# Fitting a minibinder to an ORF2/G2P domain protein

How can a small helical protein grip a surface where aromatic rings lie among glutamates, next to a loop rich in lysine and arginine? Burying nonpolar groups usually helps, but taking water away from charged ones has a cost. That is the problem posed by this site on the replication-associated protein ORF2/G2P domain-containing protein from the Terrabacteria group.

Target sequence: MIELDSNYIVTRQTVKGYKFGNRLELGTNIGNKSPMKKLSKTEYVDENGNIHQYANVSDNRSNNIDSLRKTMKRLGRLIENNFCGDPNELWITLTYAENVTDSKRVYQDYKAFMKKLRRHYGRVEYISVLEPQKRGAWHIHALFKSESHDKFYIPSEHLEKLWGNGFVKVKKLKNSDNVAAYVTAYLTDLEVESDDKSSKKIEKGARLYLYPAGMNFYRASRGIKKPQEFTATKEEVFEFYNISNSVYSPDNFYAHDIELPNGTIMTYKREFYNLKGWLK

Starting minibinder, 72 residues: DRLERMVSFLFSHFQSNDKEEFERAREFVRNKFERSGGNKEARDFLETLISFAEKGDYSGALRYVREYFKKR

A model of the two together, with the target as the first chain:
């Protein structure tokens, strides 16, 4: 009992919170001492004005992977906040018959495609993501939400005609699935041959190594809703979302000590909640 | 201090571009003021804050809140 209190954020503690879909993440609020401002690709400044180096800049693969993991987490929150497998939602894959490696052309082609699509199907909101292939070519994944139709269907033949650059796939999202996890796994994992060349295996996270450094690989249309991001006490958050402290505990949590620039030691805590079935 | 957190909470939900969540946040903040002994002055204060939020004017809202507390 007492040891659980040392690991959890106490109810009157001010937290930095994120709410997206049916999920709630709470973290210890560092206050005005964040965020850090980026000065260059190799340097940033914290809220106290101290200049820091990013990790070993000569190892771009390691630094790029850490940055990509953070970006994939943000993308996952964005997807989960907007896509839950409703009938007006589709997952589209667009490919090229050519080996197209220029991402600027890919975005131009996608923009032209979306203009044609909206002319035929009305208002469509999207999250689009570039998926790198082993040969350096790009595939586009797009999650569509129709604002004009309760059930959204696009015949594959019509979609292929509108795209005009290669094969397409159309897939319904299921409302029982973790859509964000499913989509992000496609973007991060890589199918490779085994050592004996007789089978294939999935290497988790291996596709991250195919992304160029510093690339903005996803976009969202203006109607995509952002996760709520706020500062409040845990008590205020629970009251707002009608969560009983006596019944509900976090699904996952961690804590560790950090040393602030002024030498003060504080315990940083983070809690993760799945609110499905609790929200009214 | 509590009031400034409520303003931040209100604006964060406005900035999410989720009108339903913003309406819930607005009603939550309104109920907090009414339960805390809400009189006409408190209601007028809250409606002014909501007006700033509907305009997207966070800086103006913070200035208004700080001036309100200085007069108290």
């Amino acid at each position: 009992m007492i040891e659980l209190d040392s690991n959890y954020i106490v109810t009157r503690q001010t937290v930095k919170g994120y709410k997206f879909g049916n999920r709630l993440e709470l973290g210890t609020n560092i206050g005005n001492k964040s965020p850090m401002k980026k000065l260059s690709k190799t340097e940033y400044v914290d809220e106290n004005g101290n200049i820091h180096q990013y990790a070993n800049v000569s190892d771009n693969r390691s630094n790029n992977i850490d940055s990509l993991r953070k970006t994939m987490k943000r993308l996952g929150r964005l997807i989960e906040n907007n896509f839950c497998g409703d009938p007006n939602e589709l997952w589209i894959t667009l490919t090229y018959a050519e080996n197209v490696t220029d991402s600027k052309r890919v975005y131009q082609d996608y923009k032209a495609f979306m203009k044609k699509l909206r002319r035929h199907y009305g208002r469509v909101e999207y999250i689009s993501v570039l998926e790198p292939q082993k040969r350096g070519a790009w595939h586009i994944h797009a999650l569509f939400k129709s604002e004009s139709h309760d059930k959204f269907y696009i015949p594959s033949e019509h979609l292929e005609k509108l795209w005009g650059n290669g094969f397409v796939k159309v897939k319904k999202l299921k409302n029982s699935d973790n859509v964000a996890a499913y989509v992000t796994a496609y973007l991060t994992d890589l199918e490779v041959e085994s050592d004996d060349k007789s089978s294939k295996k999935i290497e988790k996270g291996a596709r991250l190594y195919l992304y160029p450094a510093g690339m903005n690989f996803y976009r969202a249309s203006r109607g995509i809703k952002k996760p709520q991001e706020f500062t409040a006490t845990k008590e205020e958050v629970f009251e707002f979302y009608n969560i009983s402290n006596s019944v509900y505990s976090p699904d996952n949590f961690y804590a560790h000590d950090i040393e602030l620039p002024n030498g003060t030691i504080m315990t940083y805590k983070r809690e993760f909640y799945n609110l499905k079935g609790w929200l009214k | 201090d509590r009031l400034e957190r409520m303003v931040s909470f209100l604006f964060s939900h406005f900035q999410s571009n989720d009108k339903e969540e913003f309406e819930r946040a607005r009603e939550f903040v309104r109920n907090k003021f009414e339960r805390s002994g809400g009189n006409k002055e408190a209601r007028d204060f809250l409606e002014t804050l909501i007006s700033f939020a509907e305009k997207g004017d966070y800086s103006g809202a913070l200035r208004y809140v700080r001036e309100y507390f200085k007069k108290r």

Every structure and binding outcome here is computed, and none is measured. The starting design, which has no reliable placement on the target, is the first running best. All changes are made to the binder.

## 1. H13A and F28Y

What's the binding verdict on H13A with F28Y?

Favorable: predicted binding is far stronger, and this variant becomes the running best. The binder now settles into a defined position. On helix 1, A13 hydrogen-bonds through its backbone to the target's Q228, while Y28 on helix 2 rests against the target's E239 and F240. The small alanine may let helix 1 approach more closely, but neither change is tested alone.

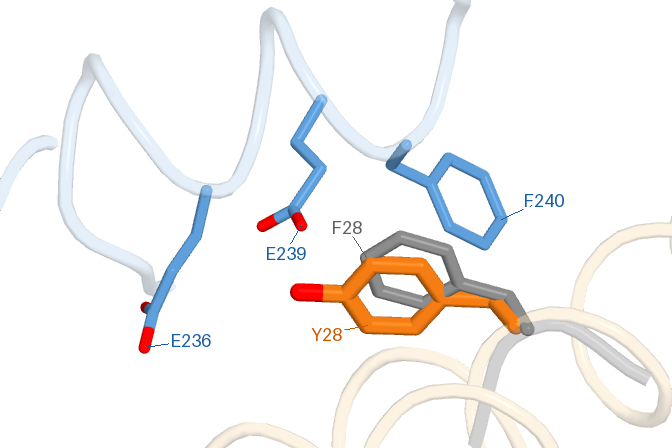
F28Y near the target's E236, E239 and F240, with the old side chain gray, the new one orange and target residues blue. These views use one predicted model apiece and draw its polar contacts as dashes; a bond that most other predictions lack is treated as absent in the text.

## 2. S16D, N17Q and Y28H

What happens to binding with S16D, N17Q and Y28H?

It is predicted to fall steeply, leaving no dependable pose. In the running best, S16 on helix 1 hydrogen-bonds to the target's K226 backbone and to Q228, and loop residue N17 bonds to the target's R222 backbone. A new charge and a longer amide may upset that geometry, while histidine offers the target's F240 a smaller, more polar ring.

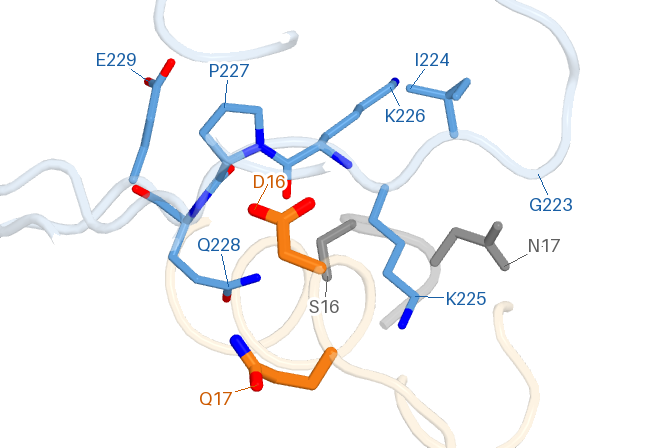
S16D and N17Q, laid onto the earlier pose, beside target residues G223 through E229.

## 3. Q15Y and Y28E

Is the variant with Q15Y and Y28E predicted to improve on the running best?

No, it is a large step backward and cannot be reliably placed. Q15 on helix 1 only grazes the target's K226, so it has little contact to lose. Y28E is the likelier cause, since it removes the ring lying against the target's F240 and would put a negative charge beside E239.

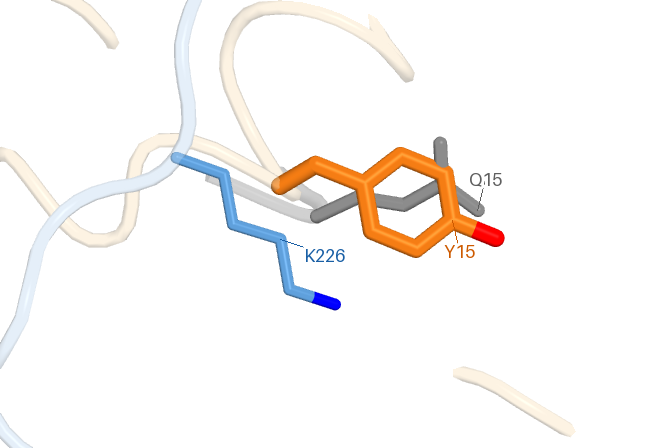
Q15Y, laid onto the earlier pose, near the target's K226.

## 4. F9V, S12H and R24W

A quick check on F9V, S12H and R24W: gain, loss, or wash?

A large predicted loss, with no convincing complex. In the running best, F9 on helix 1 sits against the target's F230, A232 and F240. Nearby, S12 hydrogen-bonds to the target's Q228 and E229 backbone, and R24 on helix 2 lies against the target's F240 and Y241. Valine may underfill its space, while histidine and tryptophan may overfill theirs.

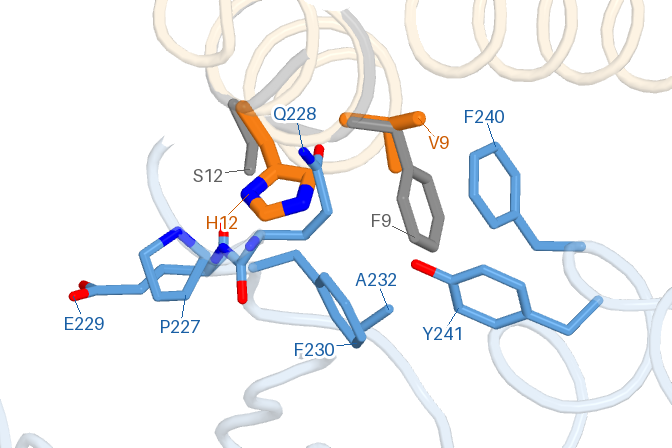
F9V and S12H, laid onto the earlier pose, near the target's Q228, F230, A232 and F240.

## 5. E21A, Y28F and R35K

Consider E21A, Y28F and R35K. Do they raise, lower, or preserve binding?

They roughly preserve predicted binding, so the running best stays. F28 covers the target's E239 and F240 as Y28 does, suggesting that the hydroxyl is dispensable. Replacing E21 on helix 2 and R35 in a loop removes salt bridges to the target's K19 and E239, respectively. The binder's S12, A13 and S16 also lose hydrogen bonds to the target's Q228. The contacts do not explain why this costs so little.

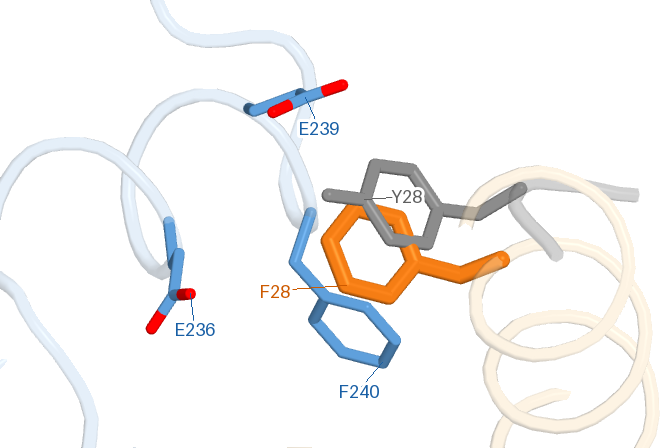
Y28F beside the target's E236, E239 and F240.

## 6. A13E, Y28K and K32A

True or false: the variant with A13E, Y28K and K32A would outperform the running best.

False: it is predicted to underperform badly, and its placement becomes uncertain. A13E introduces bulk and charge where helix 1 meets the target's Q228. On helix 2, Y28K removes the ring against the target's F240, and K32A removes a salt bridge to the target's E239. Any of these could contribute.

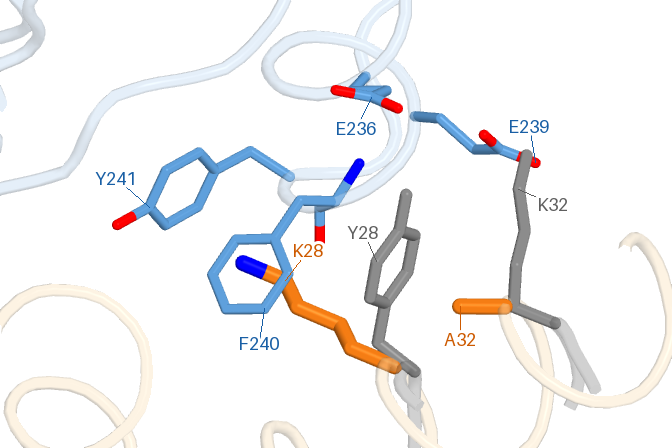
Y28K and K32A, laid onto the earlier pose, near the target's E236, E239, F240 and Y241.

## 7. F9L, Y28F and K32Q

What's the verdict on F9L, Y28F and K32Q?

Favorable: modelled binding is stronger, and all three changes carry forward. L9 keeps phenylalanine's contacts with the target's F230, A232 and F240, and F28 keeps tyrosine's. Q32 replaces the salt bridge to the target's E239 with a hydrogen bond.

Elsewhere, S12 now nestles against the target's Q228 and F230, and loop residue D18 gains a salt bridge to the target's K225, although helix 1 loses some hydrogen bonds. Leucine may seat that helix better, but its effect is not isolated.

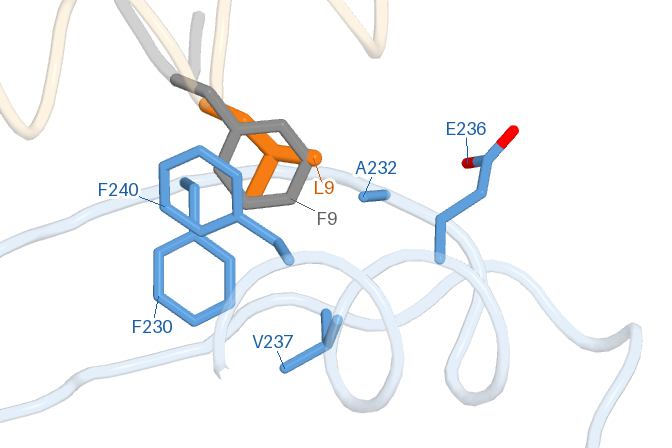
F9L among the target's F230, A232, E236, V237 and F240.

## 8. E21K, R24Q and R35Y

What happens to binding with E21K, R24Q and R35Y?

It is expected to drop sharply. K21 brings a positive charge close to the target's K19, probably repelling it. Q24 only brushes the target's F240, whereas R24 bonds to that residue's backbone and lies against both it and Y241. Y35 finds no lasting partner. The binder shifts, losing its D18 salt bridge and Q32 hydrogen bond.

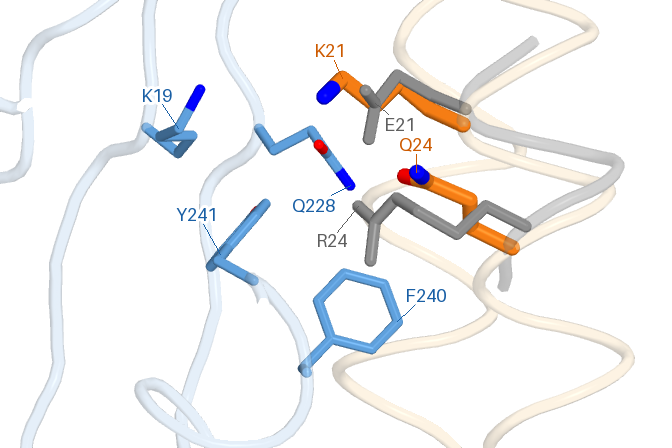
R24Q and E21K near the target's K19, Q228, F240 and Y241.

## 9. A13M, D18E and F28L

Would A13M, D18E and F28L improve on the running best?

No, they are a large predicted step backward, with no settled pose. Methionine may be too big where A13 skims the target's Q228 and F240. Glutamate keeps the charge of D18 but may fit the target's K225 less well, and leucine lacks the flat face that F28 presents to the target's E239 and F240.

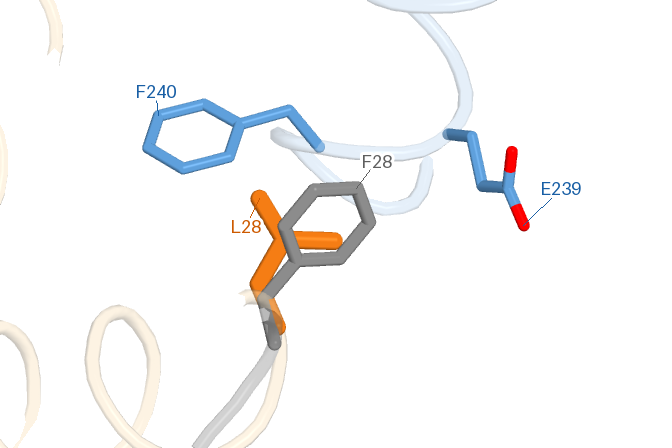
F28L, laid onto the earlier pose, beside the target's E239 and F240.

## 10. D18K, E21A and N31L

D18K, E21A and N31L: gain, loss, or wash?

A large computed loss. Reversing the charge at position 18 ends the salt bridge with the target's K225. The neighboring S16 and N17 lose hydrogen bonds to the target's backbone at K226 and R222, and S12 loses its bond to the target's Q228. A21 gives up only light contacts, and position 31 on helix 2 has no steady contact either way, so suspicion falls on the loosened loop.

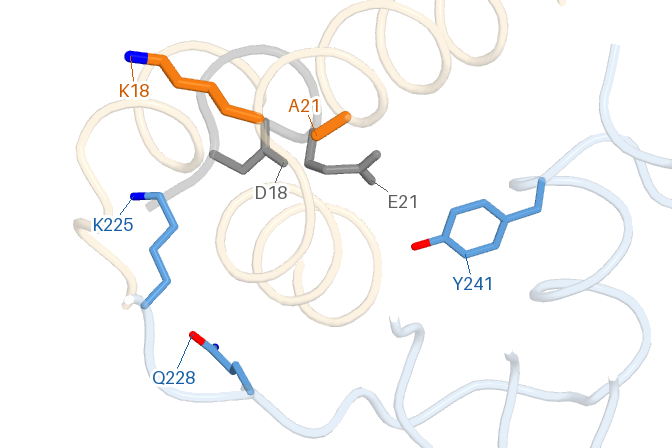
D18K and E21A near the target's K225, Q228 and Y241.

## 11. N17K, D18K and R35K

Consider N17K, D18K and R35K. Is binding raised, lowered, or preserved?

It is roughly preserved in the prediction, and the running best stands. K17 lacks asparagine's bonds to the target's R222 and I224 backbone, and K18 leaves the target's K225. The binder also loses hydrogen bonds from S12 and S16 and packing by A25. A new salt bridge from K35 to the target's E239 may compensate, but the contacts do not fully explain the tie. Evidently D18K can be tolerated in some combinations.

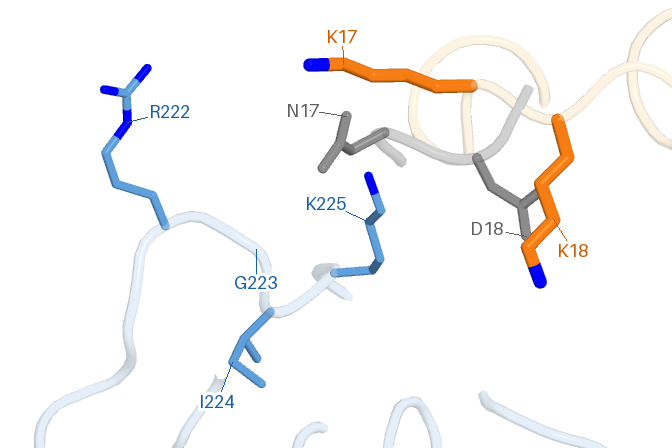
N17K and D18K beside the target's R222, G223, I224 and K225.

## 12. S12A, E54D and K71A

True or false: the variant with S12A, E54D and K71A would outperform the running best.

True: it is predicted to bind better and becomes the running best. A12 gives up serine's hydrogen bond to the target's Q228 but still lies against Q228 and F230. The binder's L10 and A13 now press against the target's F240, although the D18 salt bridge disappears.

Snugger nonpolar packing along helix 1 plausibly outweighs those polar losses. Positions 54 and 71, on helices 3 and 4, make no steady target contact, so S12A is the likeliest cause, though unproven.

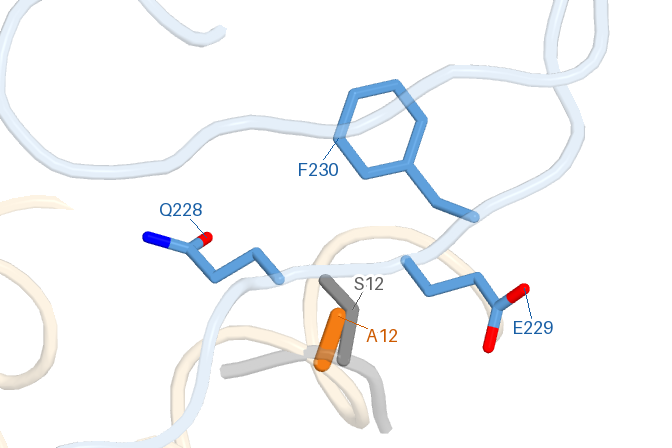
S12A beside the target's Q228, E229 and F230.

## 13. E21A, R35K and R43K

What's the binding verdict on E21A, R35K and R43K?

Unfavorable: predicted binding is weaker. In this running best, E21 makes a salt bridge to the target's K19 and a hydrogen bond to Q228, and alanine makes neither. K35 pairs with the target's E239, while position 43 on helix 3 stays off the interface. Since variant 5 tolerates E21A, the difference may lie partly in helix 1, where L10 and A13 lose their packing against the target's F240.

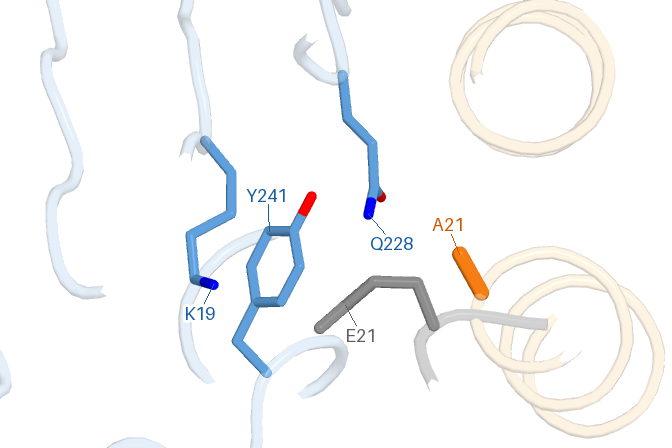
E21A near the target's K19, Q228 and Y241.

## 14. D18K, R35K and S36A

What happens to binding with D18K, R35K and S36A?

It is predicted to fall a long way. D18 rests against the target's K225, whereas K18 only grazes that residue and N81. The binder's S16 and N17 lose their bonds to the target's loop backbone, and loop position 36 has no steady contact before or after. Charge repulsion may contribute, but variant 11 ties with the same D18K change and the same new K35 salt bridge to the target's E239, a difference the contacts leave unexplained.

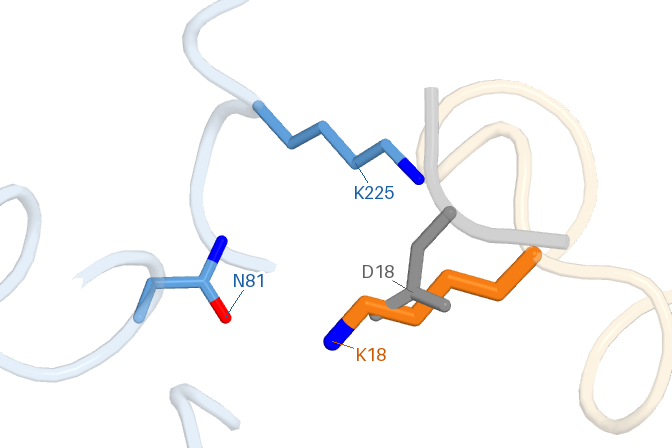
D18K near the target's N81 and K225.

## What this target wants

The best design overall is variant 12, with a confidently modelled interface and far better predicted binding than the start. It carries F9L, S12A, H13A, K32Q, E54D and K71A, with position 28 back at its original phenylalanine.

Final sequence: DRLERMVSLLFAAFQSNDKEEFERAREFVRNQFERSGGNKEARDFLETLISFADKGDYSGALRYVREYFKAR

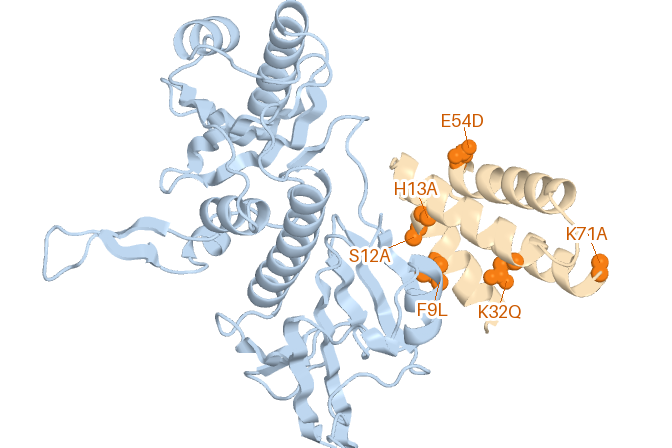
The final complex, with the target pale blue, the binder pale orange and side chains that differ from the start as orange spheres.

The predictions favor a nonpolar face over the target's F230 and F240: leucines at binder positions 9 and 10, small alanines at 12, 13 and 25, and phenylalanine or tyrosine at 28. R24 extends this packing to the target's Y241.

Around that face, they favor polar partners. The binder's R5 and E21 pair with the target's E236 and K19, respectively. S8, S16 and N17 hydrogen-bond to the target's backbone, and D18 rests against the target's K225. Positions 5, 8, 10 and 25 are never varied, so their roles are inferred from contacts alone.

Because the changes come in groups, the cautions are also inferences. The predictions argue against bulky residues at 12 or 13, loss of the six-membered ring at 28, positive charge at 21 and, in most combinations tried, lysine at 18. They give little reason to pursue a salt bridge to the target's E239 at the expense of close packing around F240.